Interviewer: The target is an SCP2 domain-containing protein from Chloroflexota.

Target sequence: MADIVPYLERIRAHFELPETREAFRGFARTIQFIITDLRRNFVLSIAQDGSATLTEETLPQPDITFTTSSDTLAGILDGTVNPQLALITRKLKVSGKMEDLAKLQKLF

Starting nanobody: QLQLVESGGGLVQAGGSMRLSCAASGSISNYVMGWHRQAPGKQRELVAAILGGETYYDDSVKGRFTISRDNTKNTVYLQMNSLKVEDTAVYYCARLEDPLLQLFYWGQGTQVTVSS

The predicted pose of the binder on its target:
């Protein structure tokens, strides 16, 4: 099992980049990460100004939900697991409104 | 507009082998390519996928099917060995375009029929 907090913090810290903040300006949304093997949930909260905060909590109605194992998420961020293969095989699951998911795709 | 054209399907006896090909009109080099199948009355299901040197197989075909690609010919293959009647389906080639939205380009499909 991977220690997932440093990996999720790397995601949050990406929102300190000026280009990321500008891309997400006006996109005030919550992204929940359900880490199945650890039974821990985290929320990345993107503010109106494009900044982000990370909390360990469970929201009843997040805007976007990613569901995955700690090893899969760590592997994606370390580059040892391809995120496209994880998605097509359902090792990484995503849900949310189409318009919100399309915005996230623009980052990649 | 990308086009994917499957070929190589047909009738084969159980225990036999068959090779499917998928010719793409554009590059496949940096994309997830996959084979899906849809049996009568069933939903389309992922059978195999390939990205670079990485492969994935559904448990029902592992050890019997092999996905491969030739990037210089923009072609993906599915080698199917030890075929079972349960493998009867229309087989579709796919290129993953948007992983978050699960958008694919699909081929027209090729029928594989395994007789006992």
């Amino acid at each position: 099992m991977a220690d997932i907090v440093p990996y999720l913090e790397r995601i949050r810290a990406h929102f300190e980049l000026p280009e990321t903040r500008e891309a997400f300006r006006g996109f005030a949304r919550t992204i929940q990460f359900i880490i199945t093997d650890l039974r821990r949930n985290f929320v990345l909260s993107i503010a109106q100004d494009g900044s982000a905060t990370l909390t360990e909590e469970t929201l009843p109605q997040p805007d976007i939900t990613f569901t995955t194992s700690s090893d899969t998420l760590a592997g994606i961020l370390d580059g040892t697991v391809n995120p496209q293969l994880a998605l097509i095989t359902r090792k990484l699951k995503v849900s949310g409104k189409m318009e919100d998911l399309a915005k996230l795709q623009k980052l990649f | 507009q990308l086009q994917l054209v499957e070929s190589g399907g047909g009738l084969v006896q159980a225990g036999g082998s068959m090779r499917l090909s998928c010719a793409a009109s554009g590059s496949i080099s940096n994309y997830v390519m996959g084979w899906h199948r849809q049996a009568p009355g069933k939903q389309r299901e992922l059978v195999a996928a390939i990205l670079g040197g990485e492969t994935y197989y559904d448990d029902s075909v592992k050890g019997r099917f092999t996905i491969s690609r030739d990037n210089t010919k923009n072609t993906v293959y599915l080698q199917m060995n030890s075929l079972k009647v349960e493998d009867t389906a229309v087989y579709y080639c796919a290129r993953l375009e948007d992983p978050l939205l699960q958008l694919f380009y699909w081929g027209q499909g090729t029928q594989v029929t395994v007789s006992s």

Designer: All structures and binding outcomes here are computed rather than measured.

Interviewer: The first candidate is p.Asp98Asn + p.Phe104Lys, in the binder's CDR3 loop. What do the original residues touch?

Designer: Asp98 grazes target Gln105, and Phe104 rests against target Ile88. The pair is predicted to be neutral, so the starting nanobody remains the working design. Asn98 sits more closely against Gln105, and Lys104 still meets Ile88, perhaps through its hydrocarbon stem.

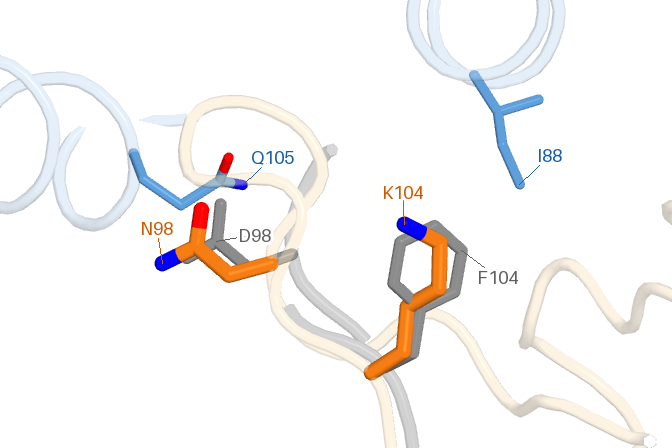
The changes p.Asp98Asn + p.Phe104Lys beside target Ile88 and Gln105, with old side chains gray, new ones orange and target residues blue. In every panel, a dashed line is a polar contact in that particular model; the text follows the consensus of the predictions, so the two can differ.

Interviewer: What about p.Leu96Phe + p.Leu100Tyr, also in CDR3?

Designer: Leu96 just reaches target Gln84, while Leu100 nestles against target Phe66, Leu104 and Gln105. Computed binding goes down. No reliable bound structure emerges, so crowding by the larger rings is only a guess.

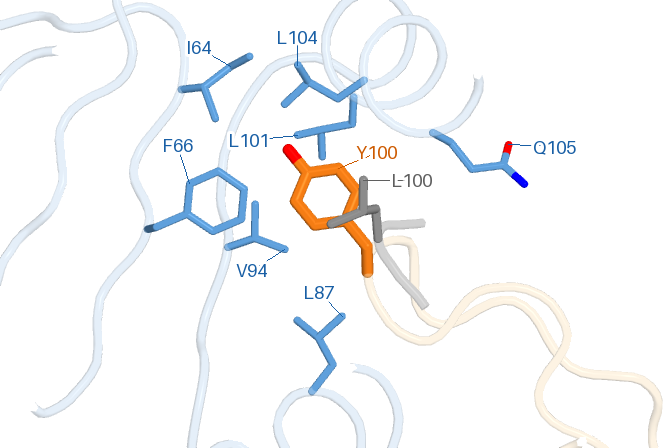
The change p.Leu100Tyr, overlaid on the working design's pose, near target Phe66, Leu104 and Gln105.

Interviewer: And p.Val32Phe + p.Pro99Tyr?

Designer: Val32 in CDR1 contacts target Gln84, Leu85 and Ile88, and Pro99 in CDR3 contacts target Gln84 and Leu87. Predicted affinity decreases. The binder's placement is uncertain, but this helical patch may lack room for one or both rings.

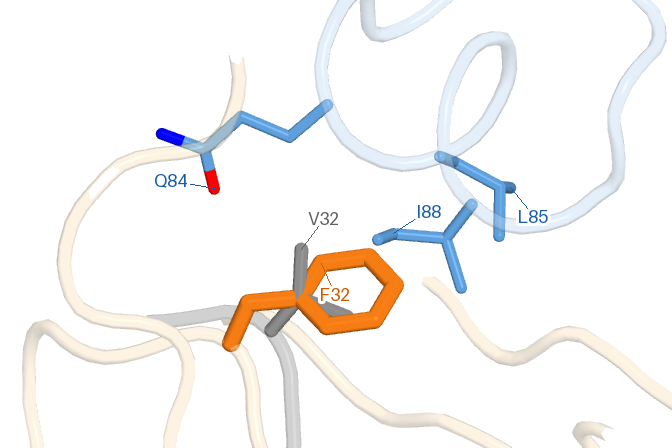
The change p.Val32Phe beside target Gln84, Leu85 and Ile88.

Interviewer: How does p.Phe104Tyr fare?

Designer: Phe104 lies against target Ile88, and the change is expected to hurt. There is no dependable pose to inspect. Tyrosine adds only a hydroxyl, which may be costly in nonpolar surroundings.

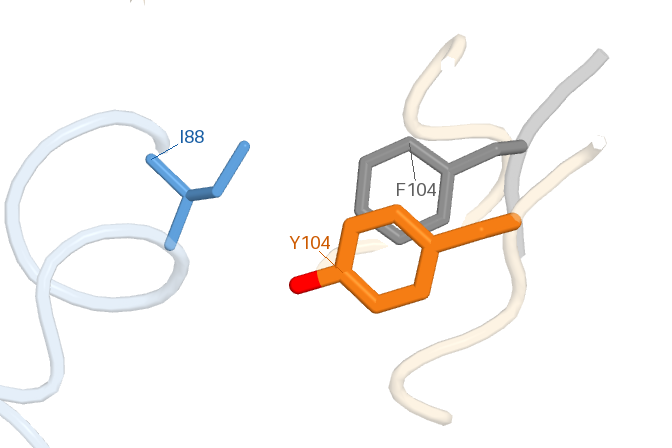
The change p.Phe104Tyr beside target Ile88.

Interviewer: Next is p.Leu51Ile + p.Thr55Ile, in CDR2.

Designer: Leu51 touches target Asn82 and Leu85, while Thr55 has no consistent partner on the target. Predicted affinity increases greatly, and this becomes the working design.

Ile51 keeps only Asn82, and Ile55 still makes no steady contact. Binder Glu54 now leans on Asn82 and hydrogen-bonds to its backbone, although binder Val32 and Leu100 lose some packing. The loop may settle more favorably, but neither change can be credited alone.

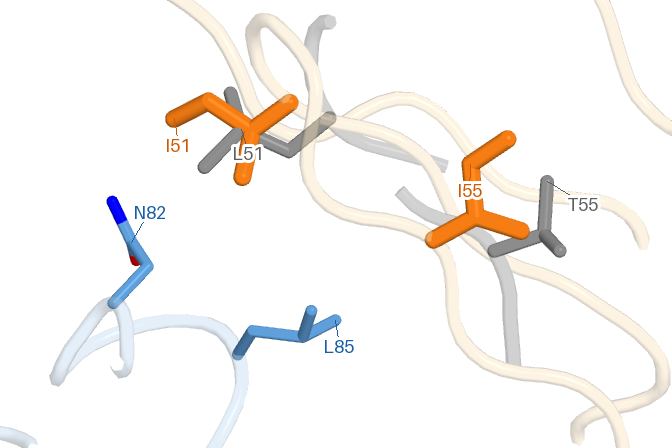
The changes p.Leu51Ile + p.Thr55Ile with target Asn82 and Leu85.

Interviewer: What does p.Gln102Leu do?

Designer: Gln102, in CDR3, hydrogen-bonds to the backbone of target Leu87. The modelled interface deteriorates. Leu102 packs against target Leu87 and Ile88 but cannot make that side-chain bond. Binder Ile51 also loses target Asn82, and binder Pro99 loses Leu87, so the new packing may not repay the losses here.

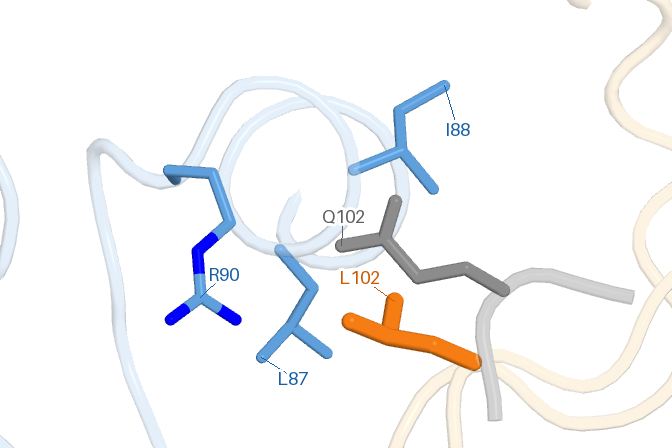
The change p.Gln102Leu near target Leu87, Ile88 and Arg90.

Interviewer: What about p.Val32Ile + p.Leu96Pro?

Designer: Val32 now only brushes target Asn82, Gln84, Leu85 and Ile88, while Leu96 presses on Gln84 and Ile88. Computed binding goes down sharply, with no trustworthy pose. Proline restricts the backbone and removes an amide hydrogen, which could distort the base of CDR3, though its effect is not isolated.

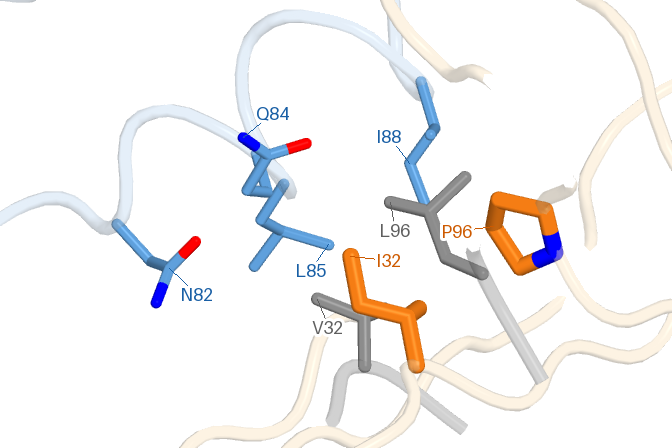
The changes p.Val32Ile + p.Leu96Pro near target Asn82, Gln84, Leu85 and Ile88.

Interviewer: And p.Ile51Pro + p.Leu96Phe?

Designer: Ile51 contacts target Asn82, and Leu96 contacts target Gln84 and Ile88. This candidate is predicted to be strongly deleterious. Its binding geometry is unresolved: proline might disturb CDR2, phenylalanine might crowd the target helix, or both.

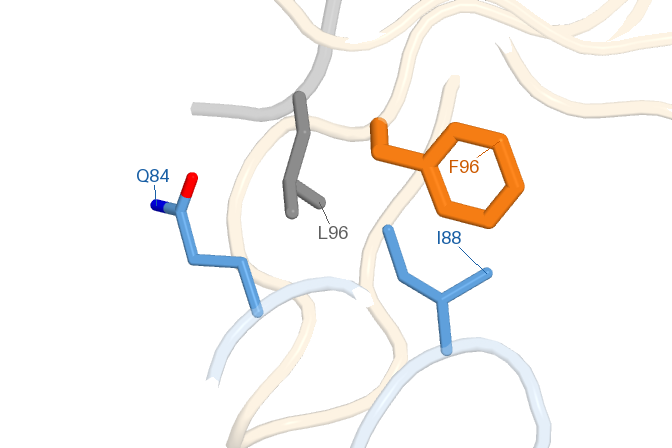
The change p.Leu96Phe beside target Gln84 and Ile88.

Interviewer: What happens with p.Pro99Asp?

Designer: Pro99 sits against target Gln84 and Leu87. Predicted affinity decreases. Asp99 touches and hydrogen-bonds to Gln84, and its backbone bonds to target Gln105, but the Leu87 contact disappears and CDR2 contacts shift. The new bonds may not offset stripping water from a charge and losing proline's rigidity.

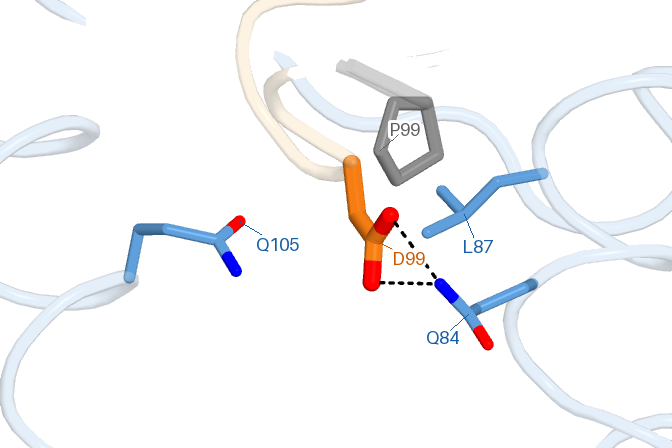
The change p.Pro99Asp near target Gln84, Leu87 and Gln105.

Interviewer: How about p.Ile51Thr?

Designer: Ile51 rests on target Asn82, and the change is expected to hurt. Thr51 hardly reaches Asn82, and binder Glu54 stops packing there too. Threonine keeps the branched shape but may be too small or polar.

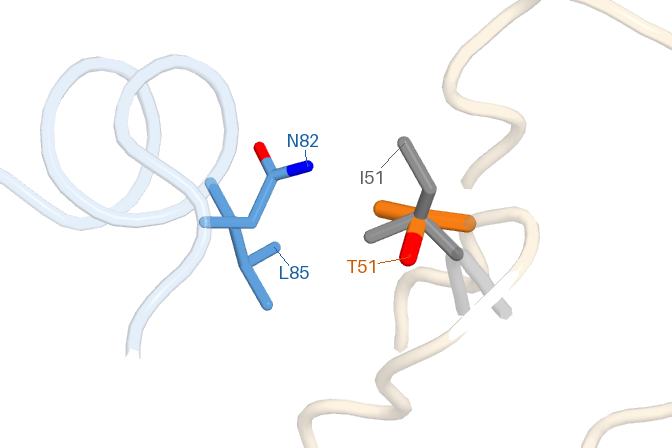
The change p.Ile51Thr beside target Asn82 and Leu85.

Interviewer: What does p.Asp98Arg do?

Designer: Asp98 makes only glancing contact with target Gln105. Computed binding goes up, and Arg98 joins the working design.

Arginine lies against Gln105, and binder Leu100 gains target Phe66 and Leu104. In CDR2, Glu54 exchanges its bond to the backbone of target Asn82 for another to that residue and loses target Leu85, while Ile51 loses Asn82. Arginine's reach or charge may help seat CDR3.

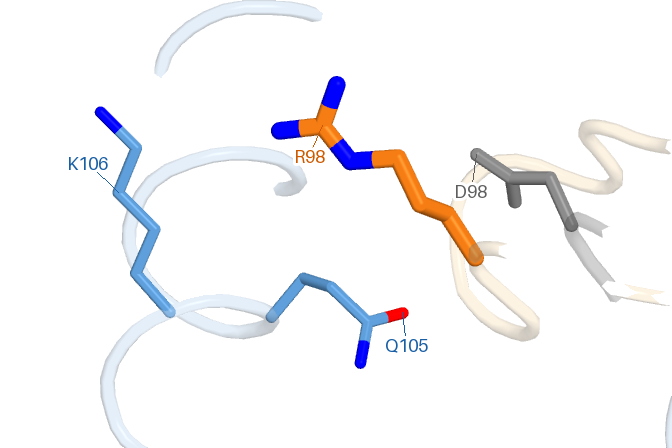
The change p.Asp98Arg near target Gln105 and Lys106.

Interviewer: And p.Phe104Tyr on this background?

Designer: Phe104 still contacts target Ile88. The modelled interface deteriorates. Tyr104 keeps that contact, and binder Val32 and Ile51 regain some packing, but binder Arg98 leaves target Gln105. Since tyrosine also fares worse without Arg98, that loss is unlikely to be the whole explanation.

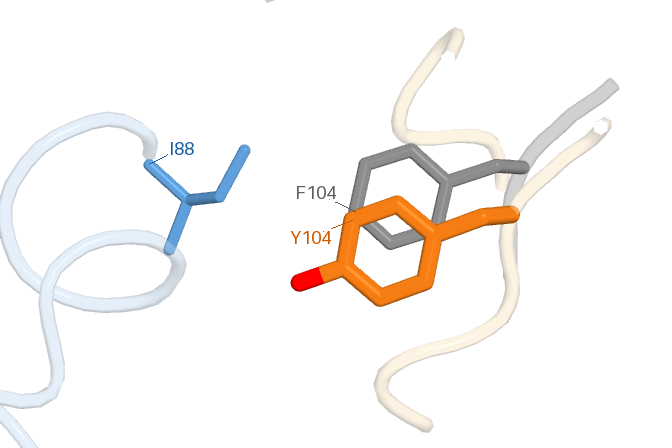
The change p.Phe104Tyr next to target Ile88.

Interviewer: Next is p.Glu54Arg + p.Leu100Gln.

Designer: Glu54 touches and hydrogen-bonds to target Asn82. Leu100 fits among target Phe66, Leu104, Gln105 and Phe108, its backbone bonding to Gln105. Predicted affinity decreases steeply, and the binder cannot be placed reliably. Polar glutamine probably suits that largely nonpolar site poorly, though the charge reversal in CDR2 could also matter.

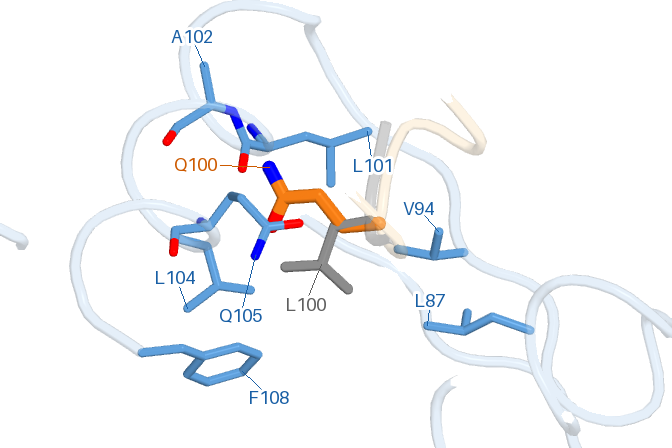
The change p.Leu100Gln, overlaid on the working design's pose, near target Leu104, Gln105 and Phe108.

Interviewer: What about p.Glu54Asp + p.Gln102Leu?

Designer: Glu54 has those same contacts with target Asn82, and Gln102 now rests on target Ile88. The modelled interface improves, and both changes enter the working design.

Asp54 touches Asn82 without the hydrogen bond, Leu102 covers target Leu87 and Ile88, and binder Val32 regains target Leu85. Unlike in the earlier Leu102 candidate, glutamine has no bond to Leu87 to give up, which may explain the difference. Asp54 could equally be responsible.

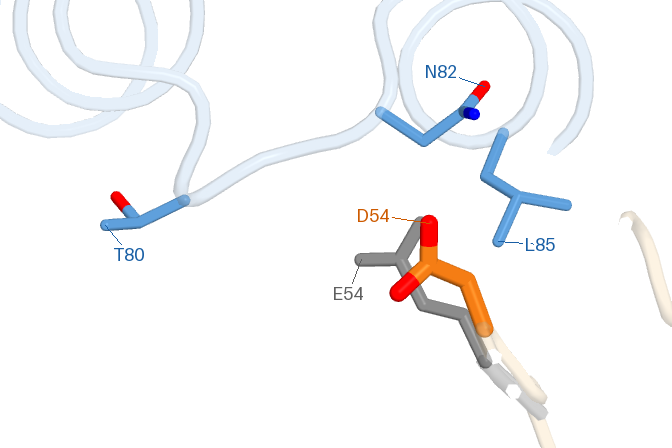
The change p.Glu54Asp near target Thr80, Asn82 and Leu85.

Interviewer: How does p.Val32Ile + p.Pro99His fare?

Designer: Val32 meets target Gln84 and Leu85, and Pro99 meets Gln84. The pair is predicted to be highly deleterious. Yet Ile32 adds target Ile88, and His99 adds target Leu87 and Gln105, hydrogen-bonding to the latter. The contacts do not explain this result.

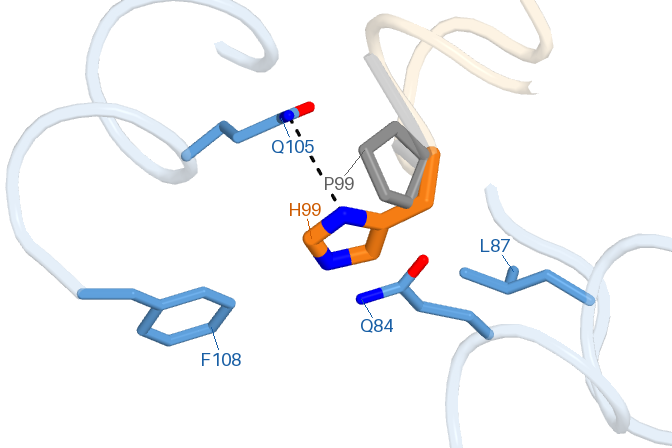
The change p.Pro99His near target Gln84, Leu87, Gln105 and Phe108.

Interviewer: And p.Ile55Leu + p.Leu100Tyr?

Designer: Ile55 skims target Leu85, while Leu100 occupies its site among target Phe66, Leu104, Gln105 and Phe108. Computed binding goes down a long way.

Leu55 remains peripheral, but Tyr100 shifts to target Leu87, Val94 and Leu101, losing the backbone bond to Gln105. The binder's own Leu101 swaps target Leu101 and Ala102 for Met98. This suggests tyrosine does not fit the leucine's site, although the changes are not separated.

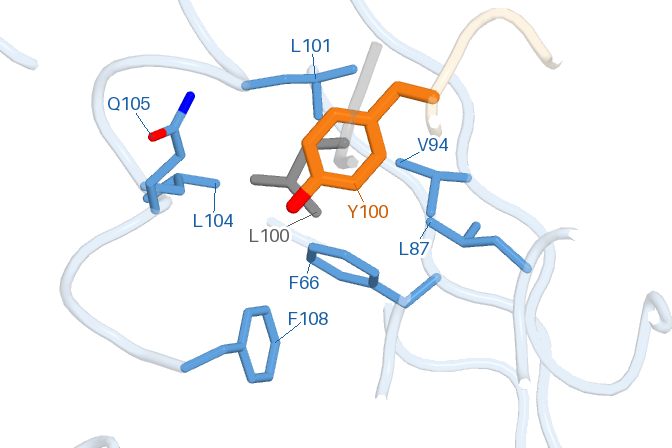
The change p.Leu100Tyr among target Phe66, Leu87, Val94, Leu101 and Phe108.

Interviewer: What happens with p.Ile51Arg?

Designer: Ile51 now lies against target Leu85. The change is expected to hurt badly. Arg51 loses Leu85 and only grazes target Asn82 and Gln84, so a long, charged side chain appears ill-suited here.

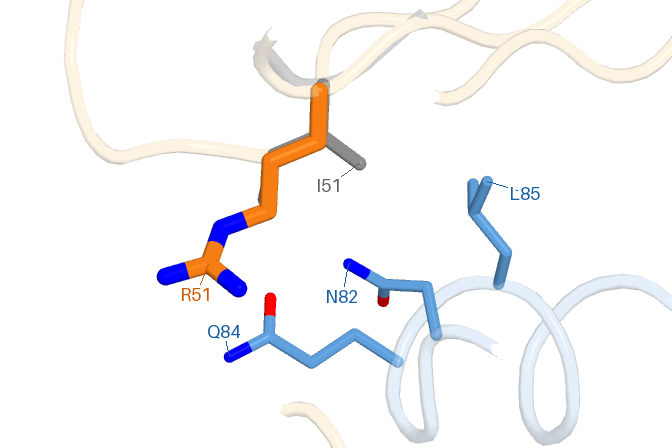
The change p.Ile51Arg near target Asn82, Gln84 and Leu85.

Interviewer: Which design is best overall?

Designer: The one carrying p.Leu51Ile + p.Glu54Asp + p.Thr55Ile + p.Asp98Arg + p.Gln102Leu. Its predicted binding is far better than the starting nanobody's, and its interface is modelled with confidence.

Final sequence: QLQLVESGGGLVQAGGSMRLSCAASGSISNYVMGWHRQAPGKQRELVAAIIGGDIYYDDSVKGRFTISRDNTKNTVYLQMNSLKVEDTAVYYCARLERPLLLLFYWGQGTQVTVSS

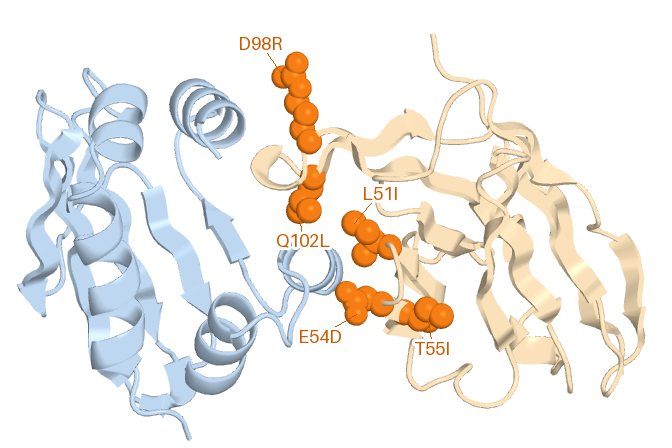
The final complex, with the target pale blue, the binder pale orange and side chains that differ from the start as orange spheres.

Interviewer: What does this target want from a binder?

Designer: The predictions favor mostly nonpolar packing against two helical patches. At one, binder Leu100 sits among target Phe66, Leu104 and Phe108 and bonds through its backbone to target Gln105, while binder Leu101 meets target Leu101 and Ala102. Nearby, arginine is preferred to aspartate at binder position 98.

At the other, binder Leu96, Leu102, Phe104 and framework Leu46 surround target Ile88. The binder's compact Val32, Ile51 and Pro99 together cover target Gln84 and Leu85. Binder Asp54 meets target Asn82, and binder Tyr56 meets target Thr89.

On the binder, the predictions disfavor threonine or arginine at 51, aspartate at 99 and tyrosine at 104. Less certainly, because the changes come in pairs, they disfavor proline at 51 or 96, extra bulk at 32, 96 or 99, and tyrosine or glutamine at 100. They appear to reward side chains that fit their sites more than added contacts or hydrogen bonds.